The target is a Fic/DOC family protein from the Terrabacteria group.

Target sequence: MPENVTTDMARLIKKYHSLPLISFEDILDFHVQFERIHPFQDGNGRVGRLIMFKECLKHNHVPFIISDDMKYFYYRGLSKWGDQNDFLLDTCLSAQDRFKNYLEYFRIEY

Starting nanobody, numbered sequentially along its chain: QVKLEESGGGSVQTGGSLRLTCAASGRTSSLISMGWFRQAPGKEREFVSGIYIYTKSTGYADSVKGRFTISRDNAKNTVDLQMNSLKPEDTAIYYCAAAGFAAFLDDESEFLYWGQGTQVTVSS

Modelled complex:
Amino acid sequence: MPENVTTDMARLIKKYHSLPLISFEDILDFHVQFERIHPFQDGNGRVGRLIMFKECLKHNHVPFIISDDMKYFYYRGLSKWGDQNDFLLDTCLSAQDRFKNYLEYFRIEY
Amino acid sequence: QVKLEESGGGSVQTGGSLRLTCAASGRTSSLISMGWFRQAPGKEREFVSGIYIYTKSTGYADSVKGRFTISRDNAKNTVDLQMNSLKPEDTAIYYCAAAGFAAFLDDESEFLYWGQGTQVTVSS
Repeated sequence: MPENVTTDMARLIKKYHSLPLISFEDILDFHVQFERIHPFQDGNGRVGRLIMFKECLKHNHVPFIISDDMKYFYYRGLSKWGDQNDFLLDTCLSAQDRFKNYLEYFRIEY
Repeated sequence: QVKLEESGGGSVQTGGSLRLTCAASGRTSSLISMGWFRQAPGKEREFVSGIYIYTKSTGYADSVKGRFTISRDNAKNTVDLQMNSLKPEDTAIYYCAAAGFAAFLDDESEFLYWGQGTQVTVSS
């Protein structure tokens, strides 16, 4: 129901903003909850990943991109969050490591 | 293209200890899951222990919990299995395994790379 989406999103945002320090895992949890609530009719996944990228930058985490070769494992990680968090965490941390390698190749300090 | 090589196997008495090492070479930066499986004579290969490279979370078969400890040395690209309080039923060929994704650690079909195995024999 659209009313439930609005309430759920407001609750999610309030909880996230109440945290004194935003960890990498907190950003992933927000991302998973955003995808589950699904507030956007179209492009929810793309909007969610863009927000995650921005939140990484904001909170001093190197951001990352989920490329096509990671998509299957990323979706498996989303589906298992709460039960087996390592799936999403390891996938995203490895994507972050790949992004760090690009930054170093282009001599961008981080 | 990852190559895995086990070492540290051998013979010990019941109650003894051994430390197995799995050295990874090649495209090791792509590895995300590593683990140990074992196969006793006449039995199916079974899960022993596994570790996720980035989170360092570990898993253990019930039969080895509290006795075996898996650990990772990033500098050496090795995964070690410390085996304490060994029993005759721990006798098996121990295989190192790895995957380029976050595997279900106890599912051998998820692992793409395998070592040759190292024999562990525990005598009464």

All structures and binding effects described here are computed predictions, and none is measured.

## Trial 1: Ile32Val

Q: Does Ile32Val, in the binder's CDR1, do anything to binding at all?

A: Not really, it is predicted to be about neutral. Isoleucine rests against target Asp90 and Ser94, while the shorter valine reaches only Asp90, so the Ser94 contact seems dispensable. The starting design remains the baseline.

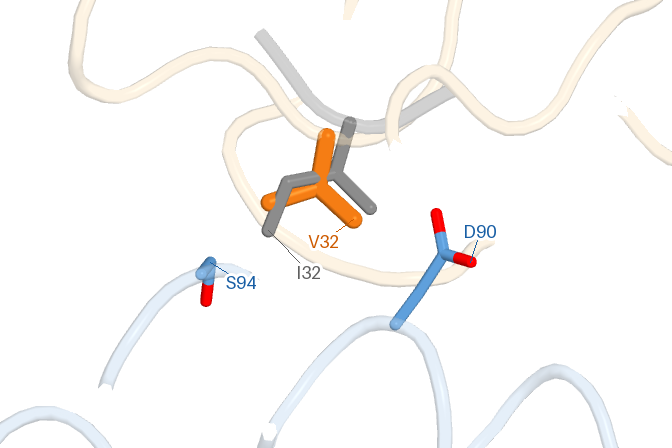
Ile32Val near target Asp90 and Ser94, with the old side chain gray, the new one orange and target residues blue. Here and below, any dashes link polar atoms that lie close in one sampled model; the text counts only contacts that most of the models share.

## Trial 2: Ser57Glu

Q: Does Ser57Glu, in the binder's CDR2, damage binding?

A: It does; predicted binding suffers greatly. Serine hydrogen-bonds to target Asp86, whereas the variant has no reliable placement on the target. Glutamate probably repels that aspartate, and the baseline keeps serine.

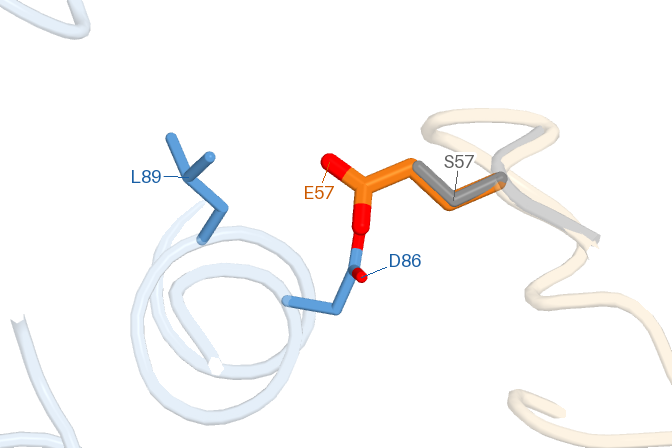
Ser57Glu laid onto the earlier pose, near target Asp86 and Leu89.

## Trial 3: Tyr54Glu

Q: Does the CDR2 variant Tyr54Glu retain less affinity than the baseline?

A: Yes, it is predicted to retain far less. Tyrosine lies along target helix residues Asp90, Leu93, Ser94 and Asp97, and its backbone hydrogen-bonds to Asp90. Glutamate yields no convincing complex, plausibly because it trades a broad ring for a negative charge among aspartates. Tyrosine stays.

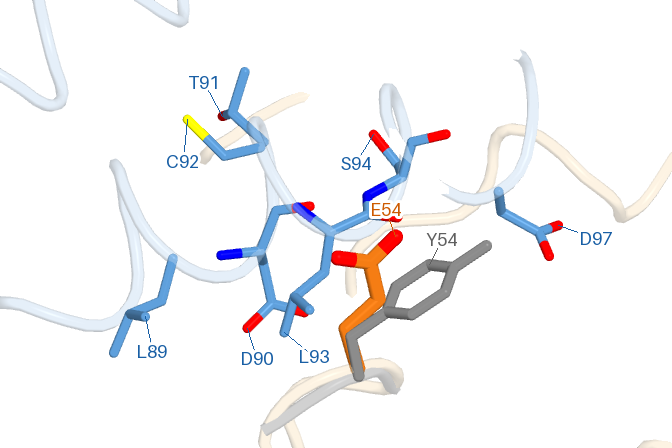
Tyr54Glu laid onto the earlier pose, near target Asp90, Leu93, Ser94 and Asp97.

## Trial 4: Four mutations

Q: Do Ile32Leu, Tyr52Glu, Tyr54Ser and Glu110Pro, made together in the binder, affect binding at all?

A: Yes, they sharply weaken predicted binding, and none is kept. In the baseline, binder Tyr52 hydrogen-bonds to target Gln84, and binder Glu110 forms a salt bridge with target Arg76. Proline cannot make that bridge, and both tyrosine rings are gone. The variant's placement is uncertain, and no single mutation can be blamed.

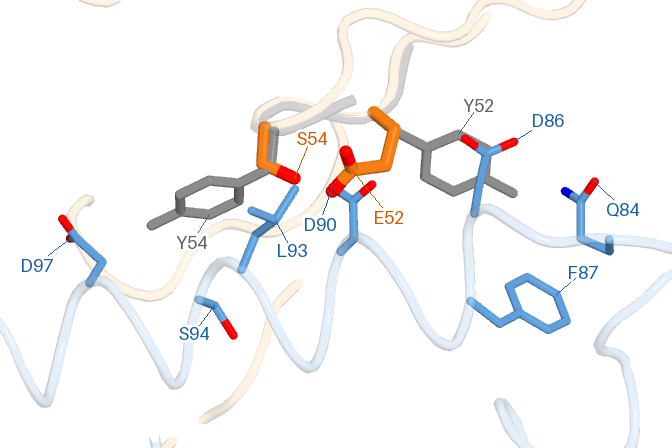
Tyr54Ser and Tyr52Glu laid onto the earlier pose, near target Gln84, Asp86, Asp90 and Leu93.

## Trial 5: Tyr54Lys

Q: Does the binder mutation Tyr54Lys damage binding?

A: It does; modelled binding suffers badly. Lysine might seem suited to target Asp90 and Asp97, yet no dependable bound arrangement emerges. Since both charges fare poorly here, the ring's fit along the helix probably matters more than charge. The baseline stands.

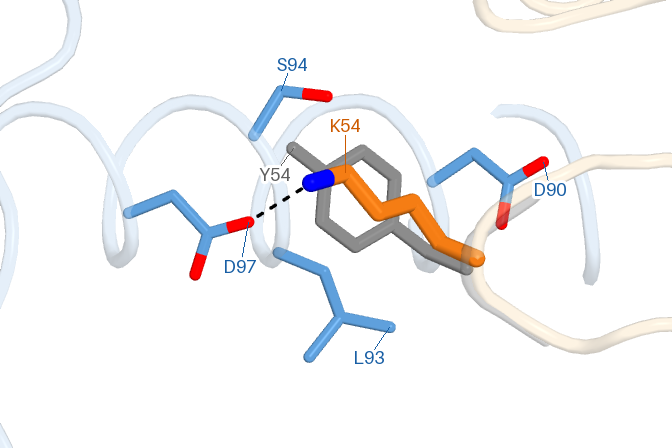
Tyr54Lys near target Asp90, Leu93, Ser94 and Asp97.

## Trial 6: Ile32Gly

Q: Does the Ile32Gly binder retain less affinity than the baseline?

A: Yes, its predicted affinity is lower. Glycine has no side chain to set against target Asp90 or Ser94, and how the variant sits is unclear. Given that valine is tolerated, this position seems to need some bulk. Isoleucine stays.

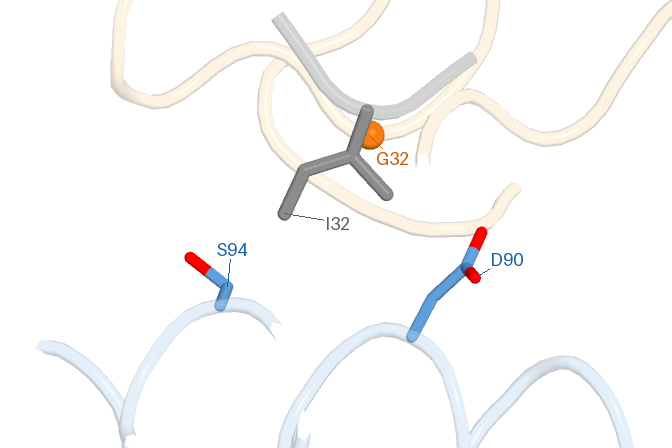
Ile32Gly near target Asp90 and Ser94.

## Trial 7: Phe101His

Q: Does Phe101His, in the binder's CDR3, do anything to binding?

A: Yes, it greatly strengthens predicted binding. Both rings lie against target Phe73, so the contacts do not explain the gain. A smaller, more polar ring may better suit a site near target Arg76. His101 joins the baseline.

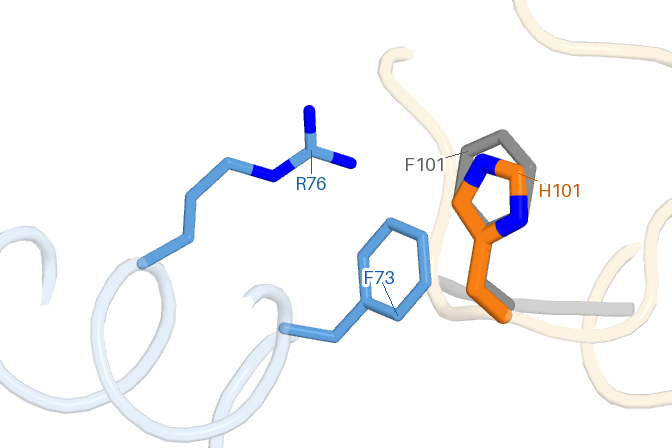
Phe101His near target Phe73 and Arg76.

## Trial 8: Ser57Arg

Q: Does the binder mutation Ser57Arg damage binding?

A: It does; predicted binding suffers. Arginine presses against target Asp86 and replaces serine's hydrogen bond with a salt bridge. The cost of confining a long side chain and stripping away its water may outweigh that attraction. Serine stays.

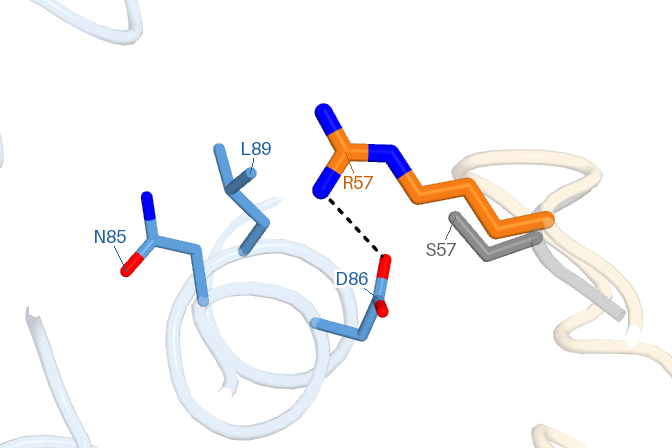
Ser57Arg near target Asn85, Asp86 and Leu89.

## Trial 9: Thr55Met

Q: Does the CDR2 variant Thr55Met retain less affinity than the baseline?

A: Yes, its computed affinity is far lower. Threonine hydrogen-bonds to target Asp86 and Asp90 and touches Leu89. Methionine lacks the hydroxyl and may be too long for the loop as it stands; the variant cannot be placed reliably. The baseline is unchanged.

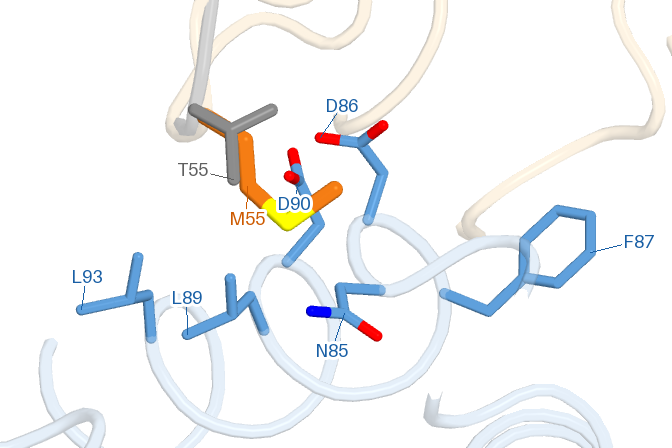
Thr55Met laid onto the earlier pose, near target Asp86, Leu89, Asp90 and Leu93.

## Trial 10: Tyr52Ser

Q: Does Tyr52Ser, in the binder's CDR2, change binding at all?

A: Yes, it strengthens predicted binding. Tyrosine hydrogen-bonds to target Gln84 and leans on Asp86 and Asp90. Serine exchanges these contacts for a hydrogen bond to Asp90, suggesting that a compact donor suits this acidic spot. Ser52 is carried forward with His101.

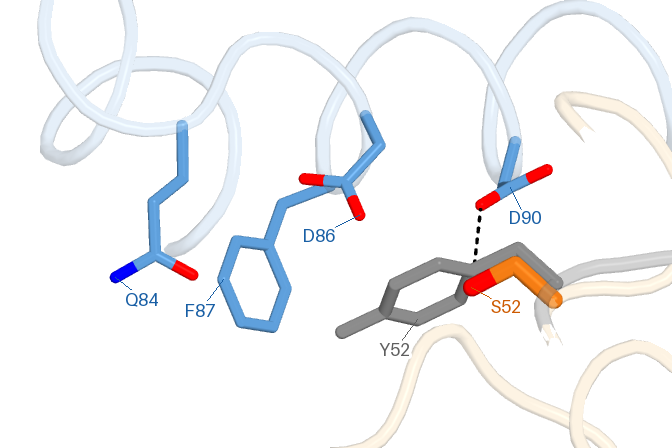
Tyr52Ser near target Gln84, Asp86, Phe87 and Asp90.

## Trial 11: His101Gln

Q: Does the binder mutation His101Gln damage binding?

A: It does; predicted binding falls steeply. Glutamine still touches target Phe73, so the contacts alone give no reason. Histidine may offer a useful combination of ring shape and polarity that neither glutamine nor phenylalanine matches. It stays in the baseline.

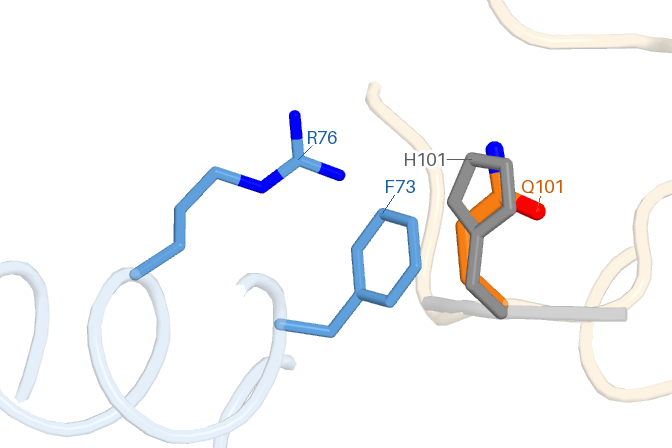
His101Gln near target Phe73 and Arg76.

## Trial 12: Four mutations

Q: Does a binder with Ile32Val, Tyr54Ser, His101Gln and Phe104Leu retain less affinity than the baseline?

A: Yes, it is predicted to retain far less, and the set is dropped. It has no well-defined complex and lacks three rings, including Phe104, which lies against target Arg76, Lys80 and Phe87. His101Gln is costly alone, and Ile32Val is about neutral in the starting design, but the shares of the other two are unknown.

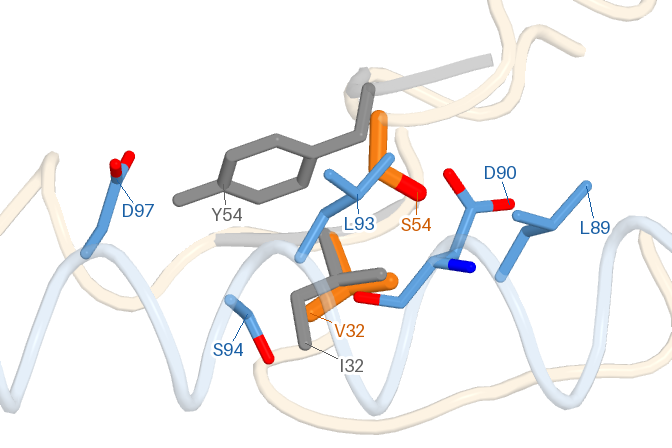
Tyr54Ser and Ile32Val laid onto the earlier pose, near target Asp90, Leu93, Ser94 and Asp97.

## Trial 13: Tyr54Asp

Q: Does the binder mutation Tyr54Asp do anything to binding?

A: Yes, it severely weakens modelled binding. In this baseline, tyrosine both covers the target helix and hydrogen-bonds to its Asp97. Aspartate is short and probably repelled by this acidic surface, and no credible pose emerges. Tyrosine stays.

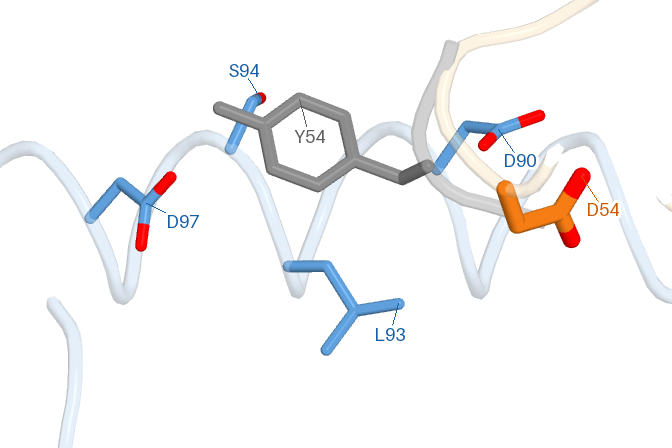
Tyr54Asp laid onto the earlier pose, near target Asp90, Leu93, Ser94 and Asp97.

## Trial 14: Ser52Asp

Q: Does the binder mutation Ser52Asp harm binding?

A: It does; predicted binding suffers greatly. Serine can donate a hydrogen bond to target Asp90, whereas a charged aspartate cannot and would likely repel it. The variant's placement is unresolved, and the baseline holds.

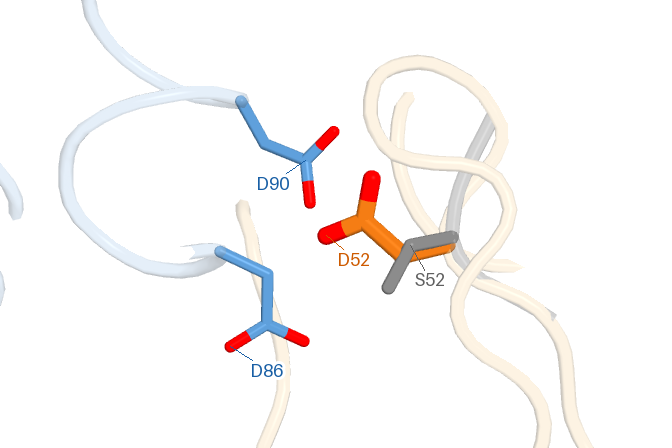
Ser52Asp laid onto the earlier pose, near target Asp86 and Asp90.

## Trial 15: Ala102Ile

Q: Does the CDR3 variant Ala102Ile retain less affinity than the baseline?

A: Yes, its expected affinity is much lower. Alanine nestles against target Phe87 while its backbone hydrogen-bonds to target Arg76. Branched isoleucine probably overfills this space, though there is no trustworthy pose to confirm it. Alanine stays.

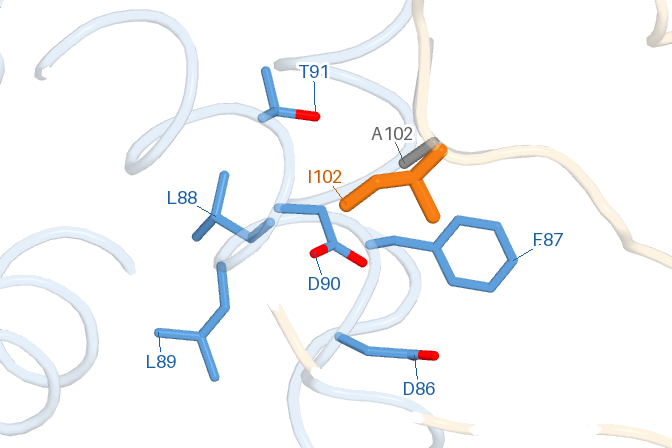
Ala102Ile laid onto the earlier pose, near target Phe87, Asp90 and Thr91.

## Trial 16: Four mutations

Q: Do the binder mutations Ile32Ser, His101Lys, Ala102Val and Glu110Trp together change binding at all?

A: Yes, they greatly weaken predicted binding, and none is kept. The set removes the ring facing target Phe73 and the charge paired with target Arg76, while shrinking binder residue 32 and enlarging 102. No clear complex results, and the effects cannot be separated.

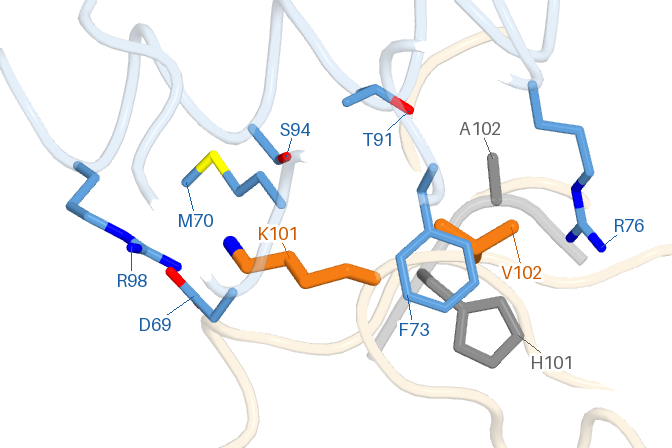
Ala102Val and His101Lys laid onto the earlier pose, near target Phe73, Arg76 and Thr91.

## Trial 17: Ser57Asp

Q: Does the binder mutation Ser57Asp damage binding?

A: It does; computed binding drops sharply. Where serine rests against target Asp86, aspartate brings a like charge close to it. Repulsion is the likely cause, as with glutamate here, and serine stays.

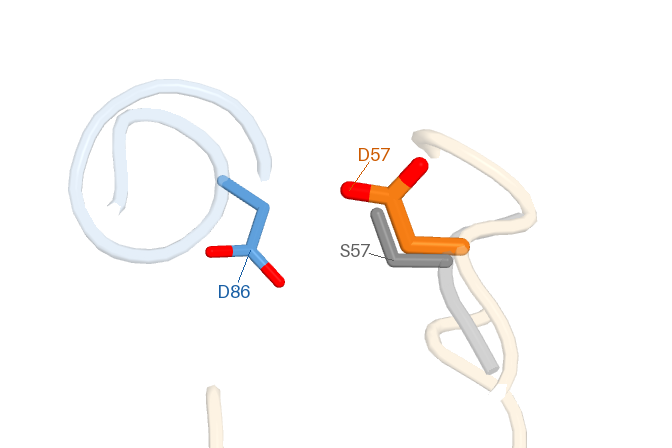
Ser57Asp near target Asp86.

## Trial 18: Four mutations

Q: Does a binder with Ile32Val, Ser52Gly, Thr55Met and Phe104Met retain less affinity than the baseline?

A: No, it is predicted to hold more, and all four mutations enter the baseline. Binder Met55 loses threonine's side-chain hydrogen bond to target Asp90 but keeps the backbone one. It still lies against target Asp86, Leu89 and Asp90, and now reaches Leu93.

Elsewhere the binder's contacts thin out. Val32 gives up target Ser94, Gly52 only grazes target Asp90, Met104 keeps just target Phe87, and Tyr54 loses its backbone hydrogen bond to target Asp90.

Thr55Met alone fares very poorly with Tyr52 present, so a tiny residue at 52 may let methionine settle against the target's leucines. This is an inference, and no single mutation can take the credit.

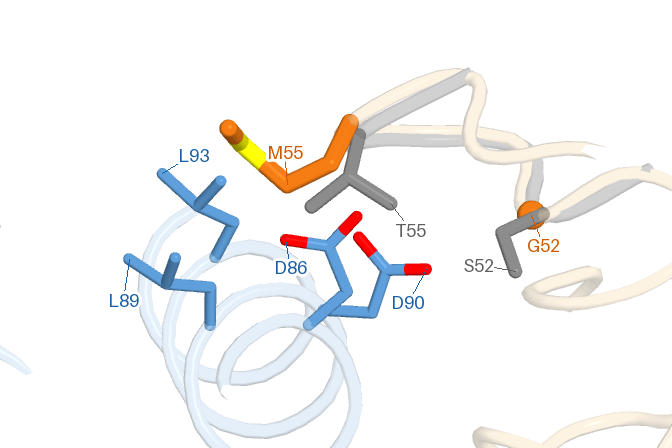
Thr55Met and Ser52Gly near target Asp86, Leu89, Asp90 and Leu93.

## The final design

The best design overall comes from trial 18 and differs from the start by Ile32Val, Tyr52Gly, Thr55Met, Phe101His and Phe104Met. Its predicted binding is far better than the starting design's, and its interface is modelled with confidence.

Final sequence: QVKLEESGGGSVQTGGSLRLTCAASGRTSSLVSMGWFRQAPGKEREFVSGIGIYMKSTGYADSVKGRFTISRDNAKNTVDLQMNSLKPEDTAIYYCAAAGHAAMLDDESEFLYWGQGTQVTVSS

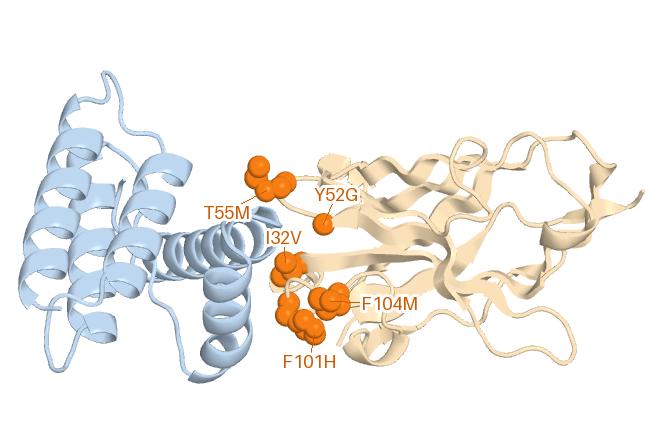
The whole final complex, with the target pale blue, the binder pale orange and side chains that differ from the start as orange spheres.

## What this target wants

Along the target's acidic stretch from Asp86 to Asp97, the predictions favor uncharged binder residues: tyrosine at 54, serine at 57, serine or glycine at 52, and isoleucine or valine at 32. Position 55 suits threonine, with methionine favored only alongside Val32, Gly52 and Met104.

In the binder's CDR3, they favor histidine at 101 against target Phe73. Against target Phe87, they favor a small alanine at 102 and a hydrophobic phenylalanine or methionine at 104. Binder Glu110 keeps its salt bridge to target Arg76, though its contribution is never tested alone.

The predictions argue against acidic side chains at binder positions 52, 54 and 57, and also against lysine at 54 or arginine at 57 despite their opposite charge to the target surface. They likewise disfavor glycine at 32, glutamine at 101 and added bulk at 102.